# Minibinder variants against a CENP-V/GFA domain-containing protein

The target is a bacterial CENP-V/GFA domain-containing protein.

Target sequence: MTSQETEVFTGACGCGQVTYRMSSAPMFVHCCHCQECQKQTGSAYVLNAIIEADRVSCSGETTEHSLATPSGKGQIITRCASCGTAVFSSYLVRLGKLTYVRVGTLDNPDLCPPDAQIFTASKQAWVPLNKDIPIFENFYEFKDVWPEEAYRRLNAIFG

Starting binder sequence: SKEQMERELKDNREIYRRALKTLKRAEKLQKEGKMDFKDRTDLSHAAQEVLLLLVIIWNYENQ

Predicted structure:
């Protein structure tokens, strides 16, 4: 570690009972405007930071809520057992090896700005988009968008 | 074991095909202007699941 390495990726639920730490920056951050994300959060969009699950440590009591997905494998949303704040989600197609961290629960969410704005076809009309960040009405071609370093991290999870 | 790895790859290919089929169906409905809420949900989840499986399938196909 050098003298310029200073950022700590810590977060918590609203009541403080659940706390967590990411041991590195995420691989990629989505700003998702899909209608499902809006319903899951009651908000205009969700920022999800995609990171290896083994780089996230978590303390406190949580509950898990399952949702069906087209693969048949499902999605899990992890919430504080006391206040209900959703801190993580995971798609079980990767057997829980990846975690989506809800950026809004980070102590400093500015550490994880979005790398792409997705599903903007379902965007709430009032929300402006950042023209400096790639915009996709739905989704994108992985190899056109992810940096090589992020791709290698994702690949390493499965060999 | 090698047999275990081969079974996992076969399973991942089948899961990938299922998610991709849903994704392509949703994209077609979107082009036709016929998506309902479930179709939009399927599009989002299918895209996420395809992303997460793409690395394995791509590496296998480019060996």
């Amino acid at each position: 570690m050098t003298s310029q390495e200073t950022e700590v990726f810590t977060g918590a639920c609203g009541c403080g009972q659940v706390t967590y730490r990411m041991s590195s920056a995420p691989m990629f951050v989505h700003c998702c405007h899909c209608q499902e994300c809006q319903k899951q959060t009651g908000s205009a969009y969700v920022l999800n930071a995609i990171i290896e699950a083994d780089r996230v440590s978590c303390s406190g009591e949580t509950t898990e809520h399952s949702l069906a997905t087209p693969s048949g494998k499902g999605q899990i949303i992890t919430r504080c057992a006391s206040c209900g704040t959703a801190v993580f989600s995971s798609y079980l197609v990767r057997l829980g090896k990846l975690t989506y961290v809800r950026v809004g629960t980070l102590d400093n969410p500015d550490l994880c700005p979005p790398d792409a704005q997705i599903f903007t076809a379902s965007k709430q009309a009032w929300v402006p988009l950042n023209k400096d960040i790639p915009i996709f009405e739905n989704f994108y071609e992985f190899k056109d968008v992810w940096p090589e370093e992020a791709y290698r991290r994702l690949n390493a999870i499965f060999g | 074991s090698k047999e275990q790895m081969e079974r996992e790859l076969k399973d991942n290919r089948e899961i990938y095909r299922r998610a991709l089929k849903t994704l392509k169906r949703a994209e077609k409905l979107q082009k036709e202007g016929k998506m309902d809420f479930k179709d939009r949900t399927d599009l989002s989840h299918a895209a996420q699941e395809v992303l997460l499986l793409l690395v394995i399938i791509w590496n296998y196909e480019n060996q």

None of these binders has been made or tested, so every structure and outcome is a computed prediction.

## 1. E49Q

Glu49, in the binder's second helix, hydrogen-bonds to the target's Thr69 and Ser71 and touches its Tyr91 and Val93. What happens when it becomes glutamine?

Prediction: The variant is far less likely to bind, by the model, than the starting design. No reliable pose emerges, so its contacts are unknown. Glutamine swaps a charged oxygen for a hydrogen-bond donor, which may suit this target loop poorly.

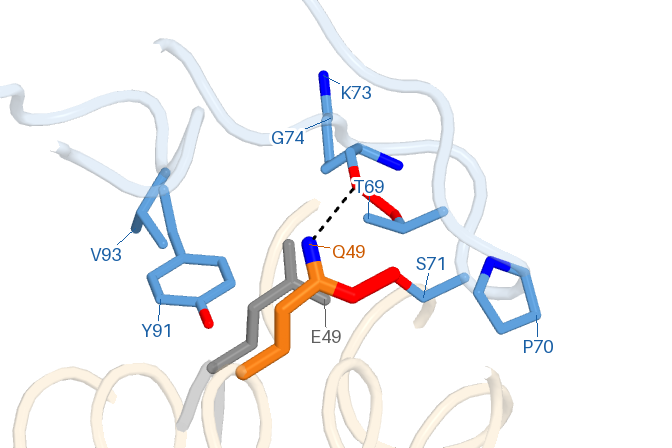
E49Q beside target Thr69, Ser71, Tyr91 and Val93, with the old side chain gray, the new one orange and target residues blue. In every panel, a dashed line is a polar contact in that particular model; the text counts only contacts that most of the models share.

## 2. L43F

Leu43, in the binder's second helix, rests against the target's Phe119. What does phenylalanine do in its place?

Prediction: Predicted binding is essentially unchanged, and the starting design remains the running best. The ring keeps the Phe119 contact and reaches target Asn138, so there appears to be room for a larger side chain but little reward.

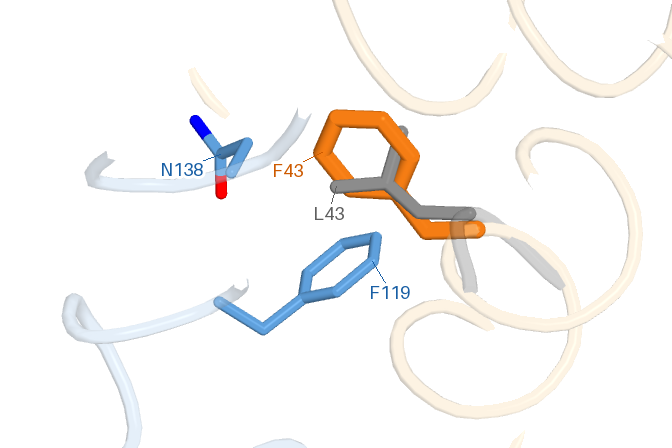
L43F with target Phe119 and Asn138.

## 3. V55W

Late in the second helix, binder Val55 sits among the target's helical residues Phe142, Tyr151, Leu154 and Asn155. How does tryptophan fare here?

Prediction: Predicted binding is reduced. Tryptophan adds a contact with target Phe158 and a hydrogen bond to Asn155, but binder Arg18 and Leu52 lose their packing against target Ser71 and Arg94, respectively. The bulky ring may shift the binder, costing more than it gains.

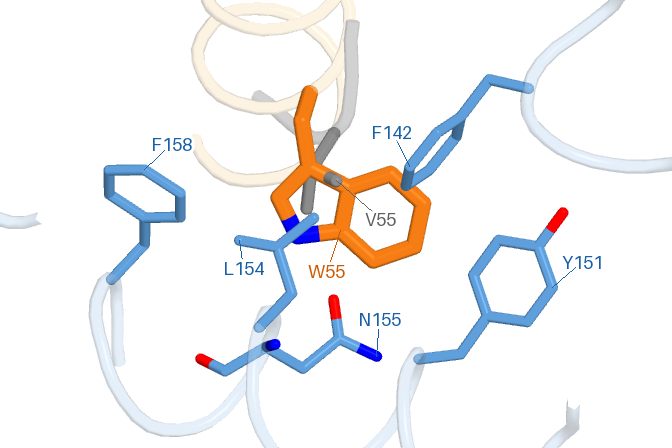
V55W among target Phe142, Tyr151, Leu154, Asn155 and Phe158.

## 4. E49V

What if binder Glu49, the hydrogen-bond partner of target Thr69 and Ser71, becomes valine?

Prediction: Predicted binding is sharply reduced, and the model cannot place the binder with confidence. Valine's side chain cannot form those bonds and is probably too short to compensate through packing.

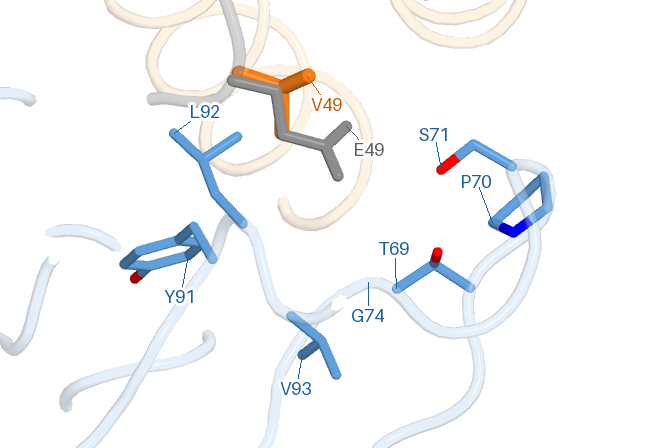
E49V near target Thr69, Ser71, Tyr91 and Val93.

## 5. F37Y

Early in the second helix, binder Phe37 lies against Gln35 and Lys39 of a target helix. Does changing it to tyrosine matter?

Prediction: By the model, the variant is about as likely to bind as the starting design, which stays the running best. Tyrosine touches the same residues, suggesting that the ring does the work and the hydroxyl adds little.

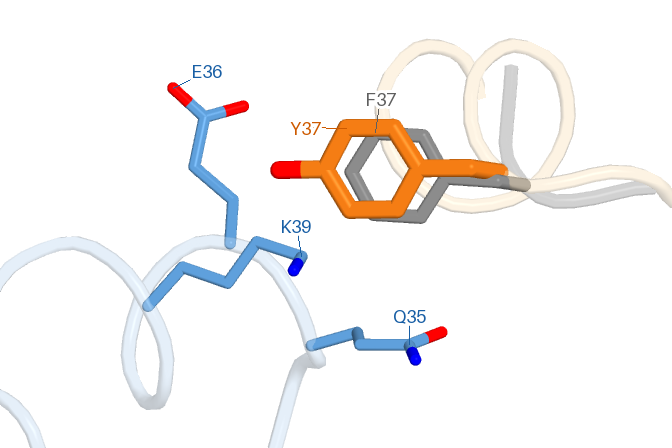
F37Y with target Gln35, Glu36 and Lys39.

## 6. N59H

Asn59, near the binder's C-terminus, hydrogen-bonds to the target's Asn155. What follows from putting histidine there?

Prediction: The mutation leaves predicted binding about the same and is not kept. Histidine instead touches target Phe158 and bonds to its backbone, apparently an even trade.

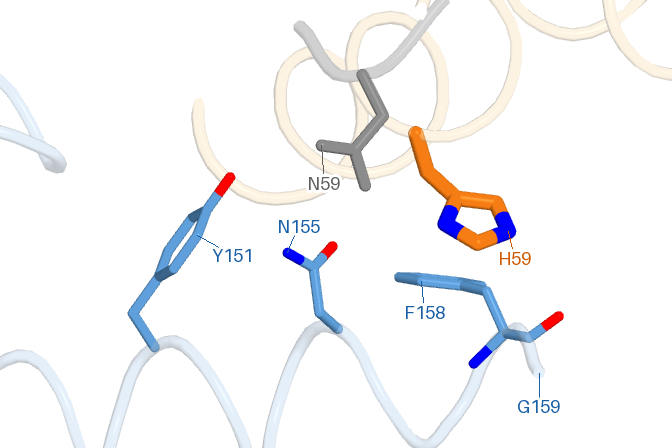
N59H near target Tyr151, Asn155, Phe158 and Gly159.

## 7. E49D

Binder Glu49 reaches Thr69 and Ser71 in a target loop. How does aspartate, with the same charge, compare?

Prediction: This variant is less likely to bind, by the model, and has no dependable pose. Aspartate is one carbon shorter, so charge without reach seems insufficient, although the loss is smaller than with glutamine or valine.

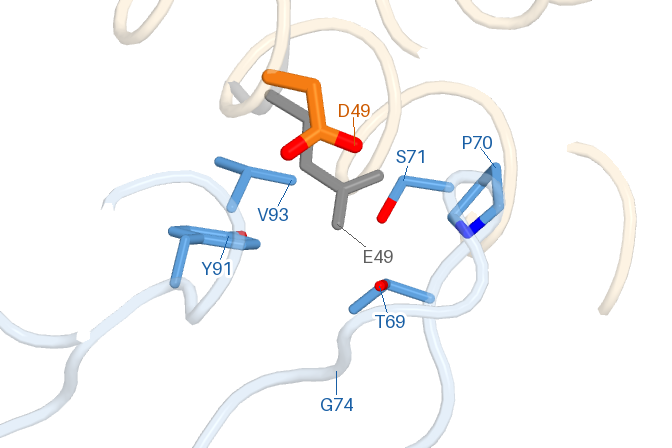
E49D laid onto the starting design's pose, with target Thr69, Ser71, Tyr91 and Val93.

## 8. L43V

Binder Leu43 touches the target's Phe119. What is the effect of valine at this position?

Prediction: Predicted binding is reduced, and the binder's placement is uncertain. Since phenylalanine is tolerated, valine may be too short to reach Phe119, or its branching near the backbone may weaken the helix.

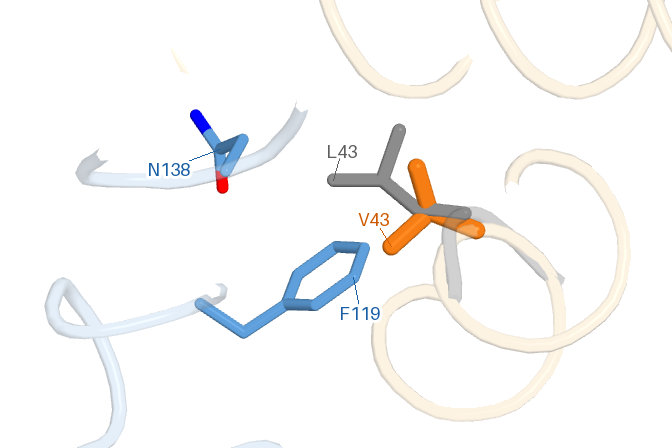
L43V with target Phe119 and Asn138.

## 9. A46M

Ala46, in the binder's second helix, meets Pro70 in a target loop. What happens with methionine?

Prediction: The model rates the variant less likely to bind and settles on no trustworthy pose. The space beside Pro70 may be too tight for a long side chain. The starting design is still the running best.

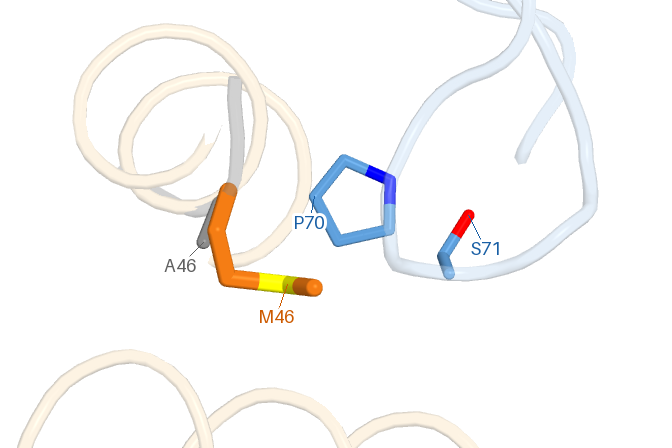
A46M beside target Pro70 and Ser71.

## 10. R40H

Arg40, in the binder's second helix, only grazes the target's Gln35 and Ser122. How does histidine do there?

Prediction: Predicted binding is improved, and this variant becomes the running best. His40 lies against Gln35 and hydrogen-bonds to it, while binder Gln48 gains a bond to target Tyr91. A compact ring probably holds its polar atoms in place more readily than a long, flexible arginine.

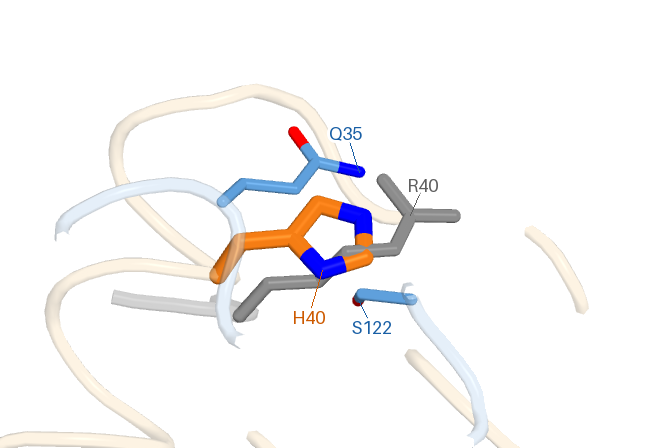
R40H with target Gln35 and Ser122.

## 11. H45Y

Midway along the second helix, binder His45 touches target Glu36, Thr69 and Pro70 and hydrogen-bonds to target Tyr91. What does tyrosine change?

Prediction: Against the running best, which now carries R40H, predicted binding is about level, so histidine stays. Tyrosine bonds to target Glu36 and Gln75, but the bonds from binder positions 45 and 48 to Tyr91 disappear. The gains and losses plausibly cancel.

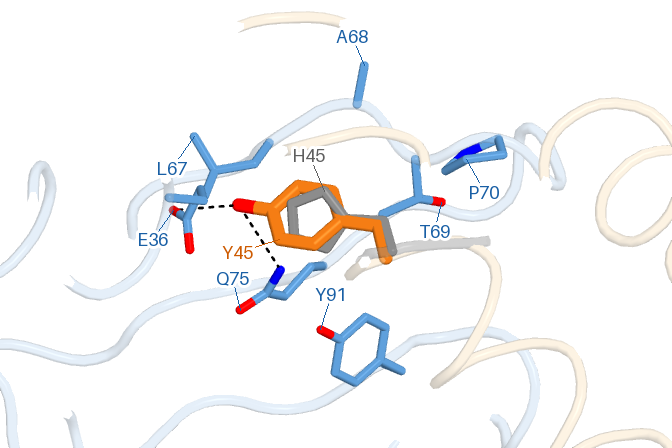
H45Y among target Glu36, Thr69, Pro70, Gln75 and Tyr91.

## 12. L54K

Leu54, in the binder's second helix, has no lasting contact with the target. What if it becomes lysine?

Prediction: The variant is more likely to bind, by the model, and L54K joins R40H in the running best. Lys54 forms a salt bridge with target Glu141. The gain likely comes from giving an idle position the charge and length to meet that acidic loop residue.

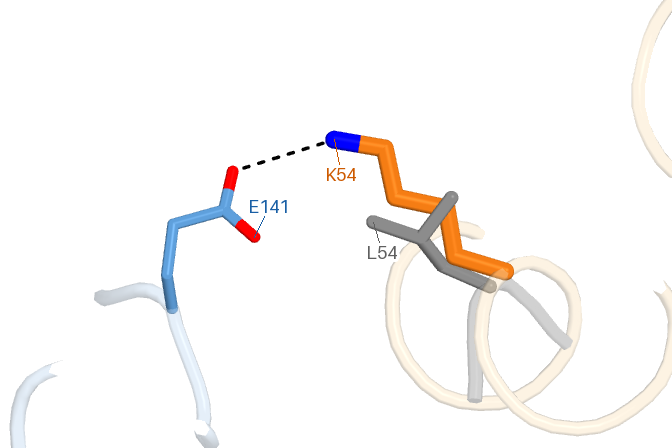
L54K with target Glu141.

## 13. A46Y

Binder Ala46 sits against the target's Pro70. How does tyrosine fare in its place?

Prediction: Predicted binding is greatly reduced. Tyrosine touches Pro70 and bonds to its backbone, but binder Ala19 and Thr22 lose contact with target Ser71 and Pro70, and binder Glu49 loses its bond to the Ser71 backbone. The ring seems to wedge the binder's first helix away from this loop.

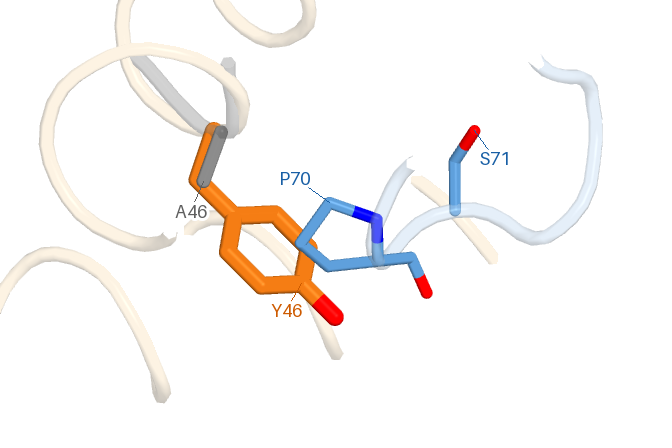
A46Y beside target Pro70 and Ser71.

## 14. S44V

Ser44, in the binder's second helix, touches the target's Cys34 and Phe119. Does valine make a difference?

Prediction: There is no real change in predicted binding, and serine stays. Valine meets the same neighbors, which suggests that this spot accepts a small side chain whether polar or not.

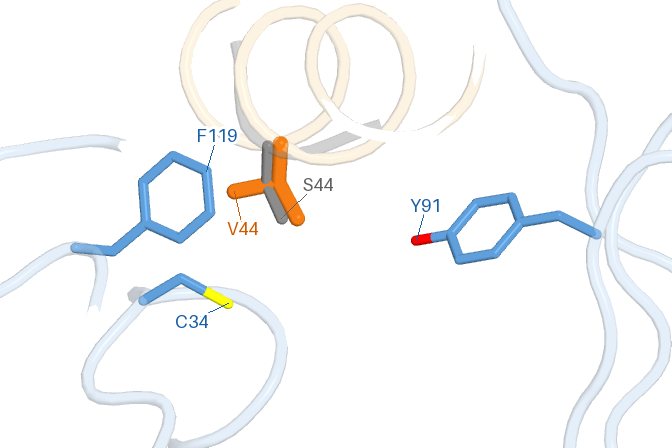
S44V with target Cys34, Tyr91 and Phe119.

## 15. A46M

With R40H and L54K in place, binder Ala46 still contacts target Pro70. What does methionine do in this setting?

Prediction: By the model, the variant is far less likely to bind. Methionine keeps the Pro70 contact, but binder Arg18, Ala19 and Thr22 lose interactions with target Pro70 or Ser71. Gains elsewhere, including a salt bridge from binder Asp11 to target Lys73, do not compensate. As with tyrosine, bulk probably pushes the first helix off the loop.

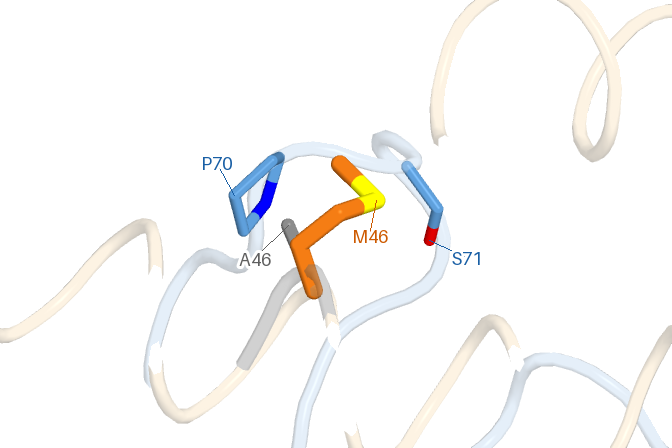
A46M with target Pro70 and Ser71.

## 16. L51Q

Leu51, in the binder's second helix, lies against the target's Phe139, Glu141 and Phe142. What happens when glutamine replaces it?

Prediction: Predicted binding is improved, and L51Q is carried forward with R40H and L54K. Glutamine keeps those neighbors and adds target Tyr140, while binder Gln48 gains contact with target Phe119. No new hydrogen bond appears, but a slender, polar side chain may better suit this partly aromatic, partly charged surface.

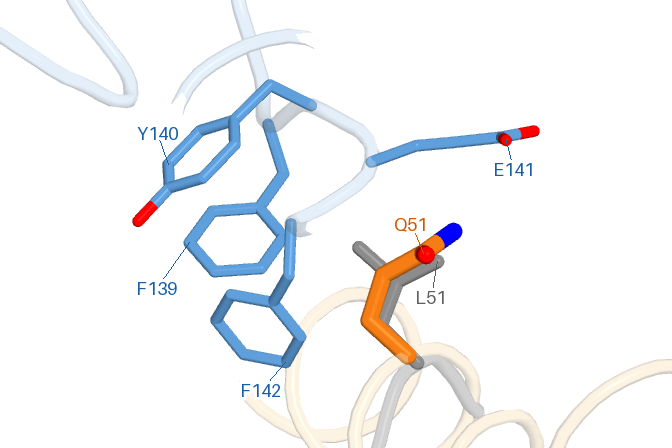
L51Q along target Phe139, Tyr140, Glu141 and Phe142.

## 17. A47S

Ala47, in the binder's second helix, touches the target's Phe119 and Phe139. How does serine compare?

Prediction: The model finds the variant about as likely to bind, so alanine remains. Serine touches both rings, though binder Gln48 loses its Phe119 contact. The added hydroxyl seems small enough to fit but finds no target partner.

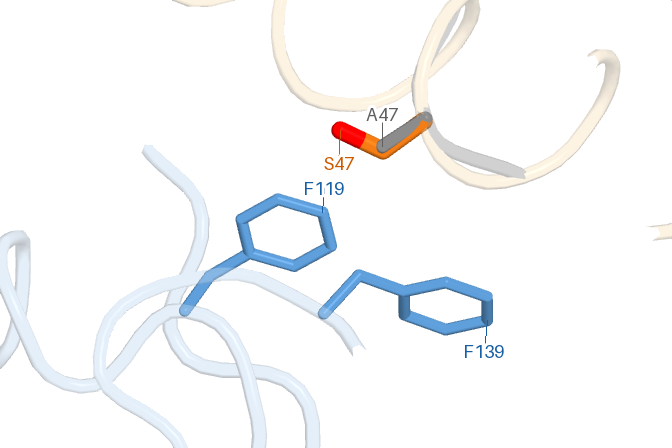
A47S with target Phe119 and Phe139.

## 18. E49Y

Binder Glu49 still bonds to target Thr69 and Ser71 and touches target Tyr91 and Val93. What is the effect of tyrosine?

Prediction: Predicted binding is roughly unchanged, and glutamate stays. Tyrosine gives up the hydrogen bonds but rests against Tyr91 and Val93, while binder Leu52 gains contacts with target Leu98 and Phe158. Nonpolar packing may offset the lost bonds. The other mutations at this position were made on the starting design, so the binder's intervening changes may also contribute to this tolerance.

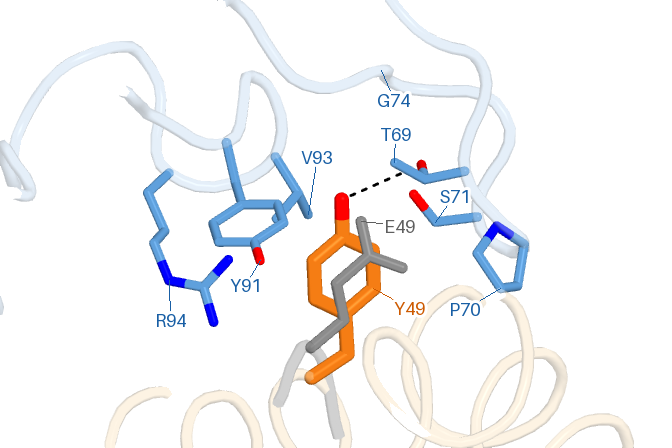
E49Y near target Thr69, Ser71, Tyr91 and Val93.

## 19. T41K

Thr41, in the binder's second helix, makes only a glancing contact with the target's Glu36. What does lysine do here?

Prediction: Predicted binding holds steady, and the mutation is not kept. Lysine lies against Glu36 but forms no salt bridge, which may be why the opposite charges bring no benefit.

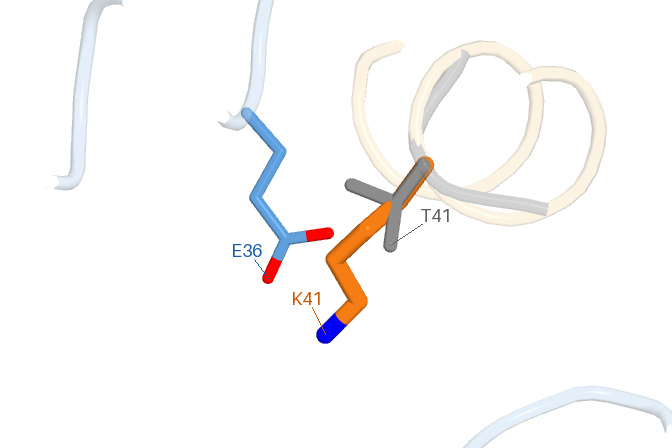
T41K with target Glu36.

## The overall best design

The best design carries R40H, L51Q and L54K. It is far more likely to bind, by the model, than the starting design, and its interface is predicted with confidence.

Final binder sequence: SKEQMERELKDNREIYRRALKTLKRAEKLQKEGKMDFKDHTDLSHAAQEVQLLKVIIWNYENQ

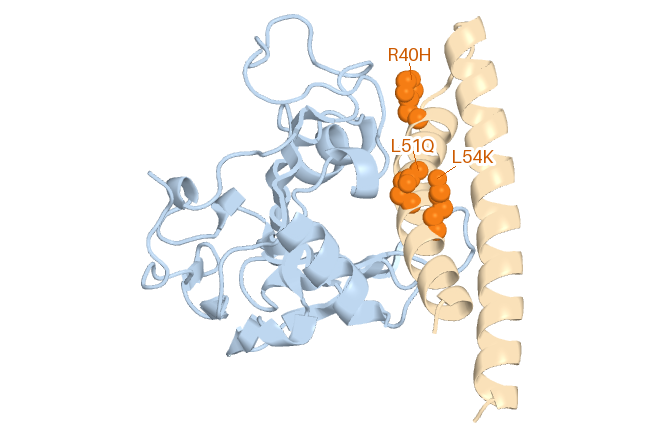
The whole final complex, with the target pale blue, the binder pale orange and the side chains that differ from the start as orange spheres.

## What does this target want from a binder?

The predictions favor a binder whose second helix carries most of the interface, while Ile15, Arg18, Ala19 and Thr22 of its first helix lie along the target loop around Pro70 and Ser71. At the center, binder His45 and Gln48 hydrogen-bond to target Tyr91, and binder Glu49 to target Thr69 and Ser71. Farther along, binder Leu52, Val55 and Ile56 supply nonpolar packing.

Around this center, the model prefers polar side chains matched to their neighbors: histidine at binder position 40 for target Gln35, glutamine at 51 for the target stretch from Phe139 to Phe142, and lysine at 54 for target Glu141. It accepts phenylalanine or tyrosine at 37, leucine or phenylalanine at 43, and small residues at 44 and 47. Position 49 appears to need either glutamate's hydrogen bonds or, at least in the final design, tyrosine's packing.

The predictions argue against bulk at binder position 46, where alanine fits closely against target Pro70. They also disfavor tryptophan at 55, valine at 43, and glutamine, valine or aspartate at 49. An added contact alone is a poor guide, since a larger side chain can gain locally while loosening the modelled interface elsewhere.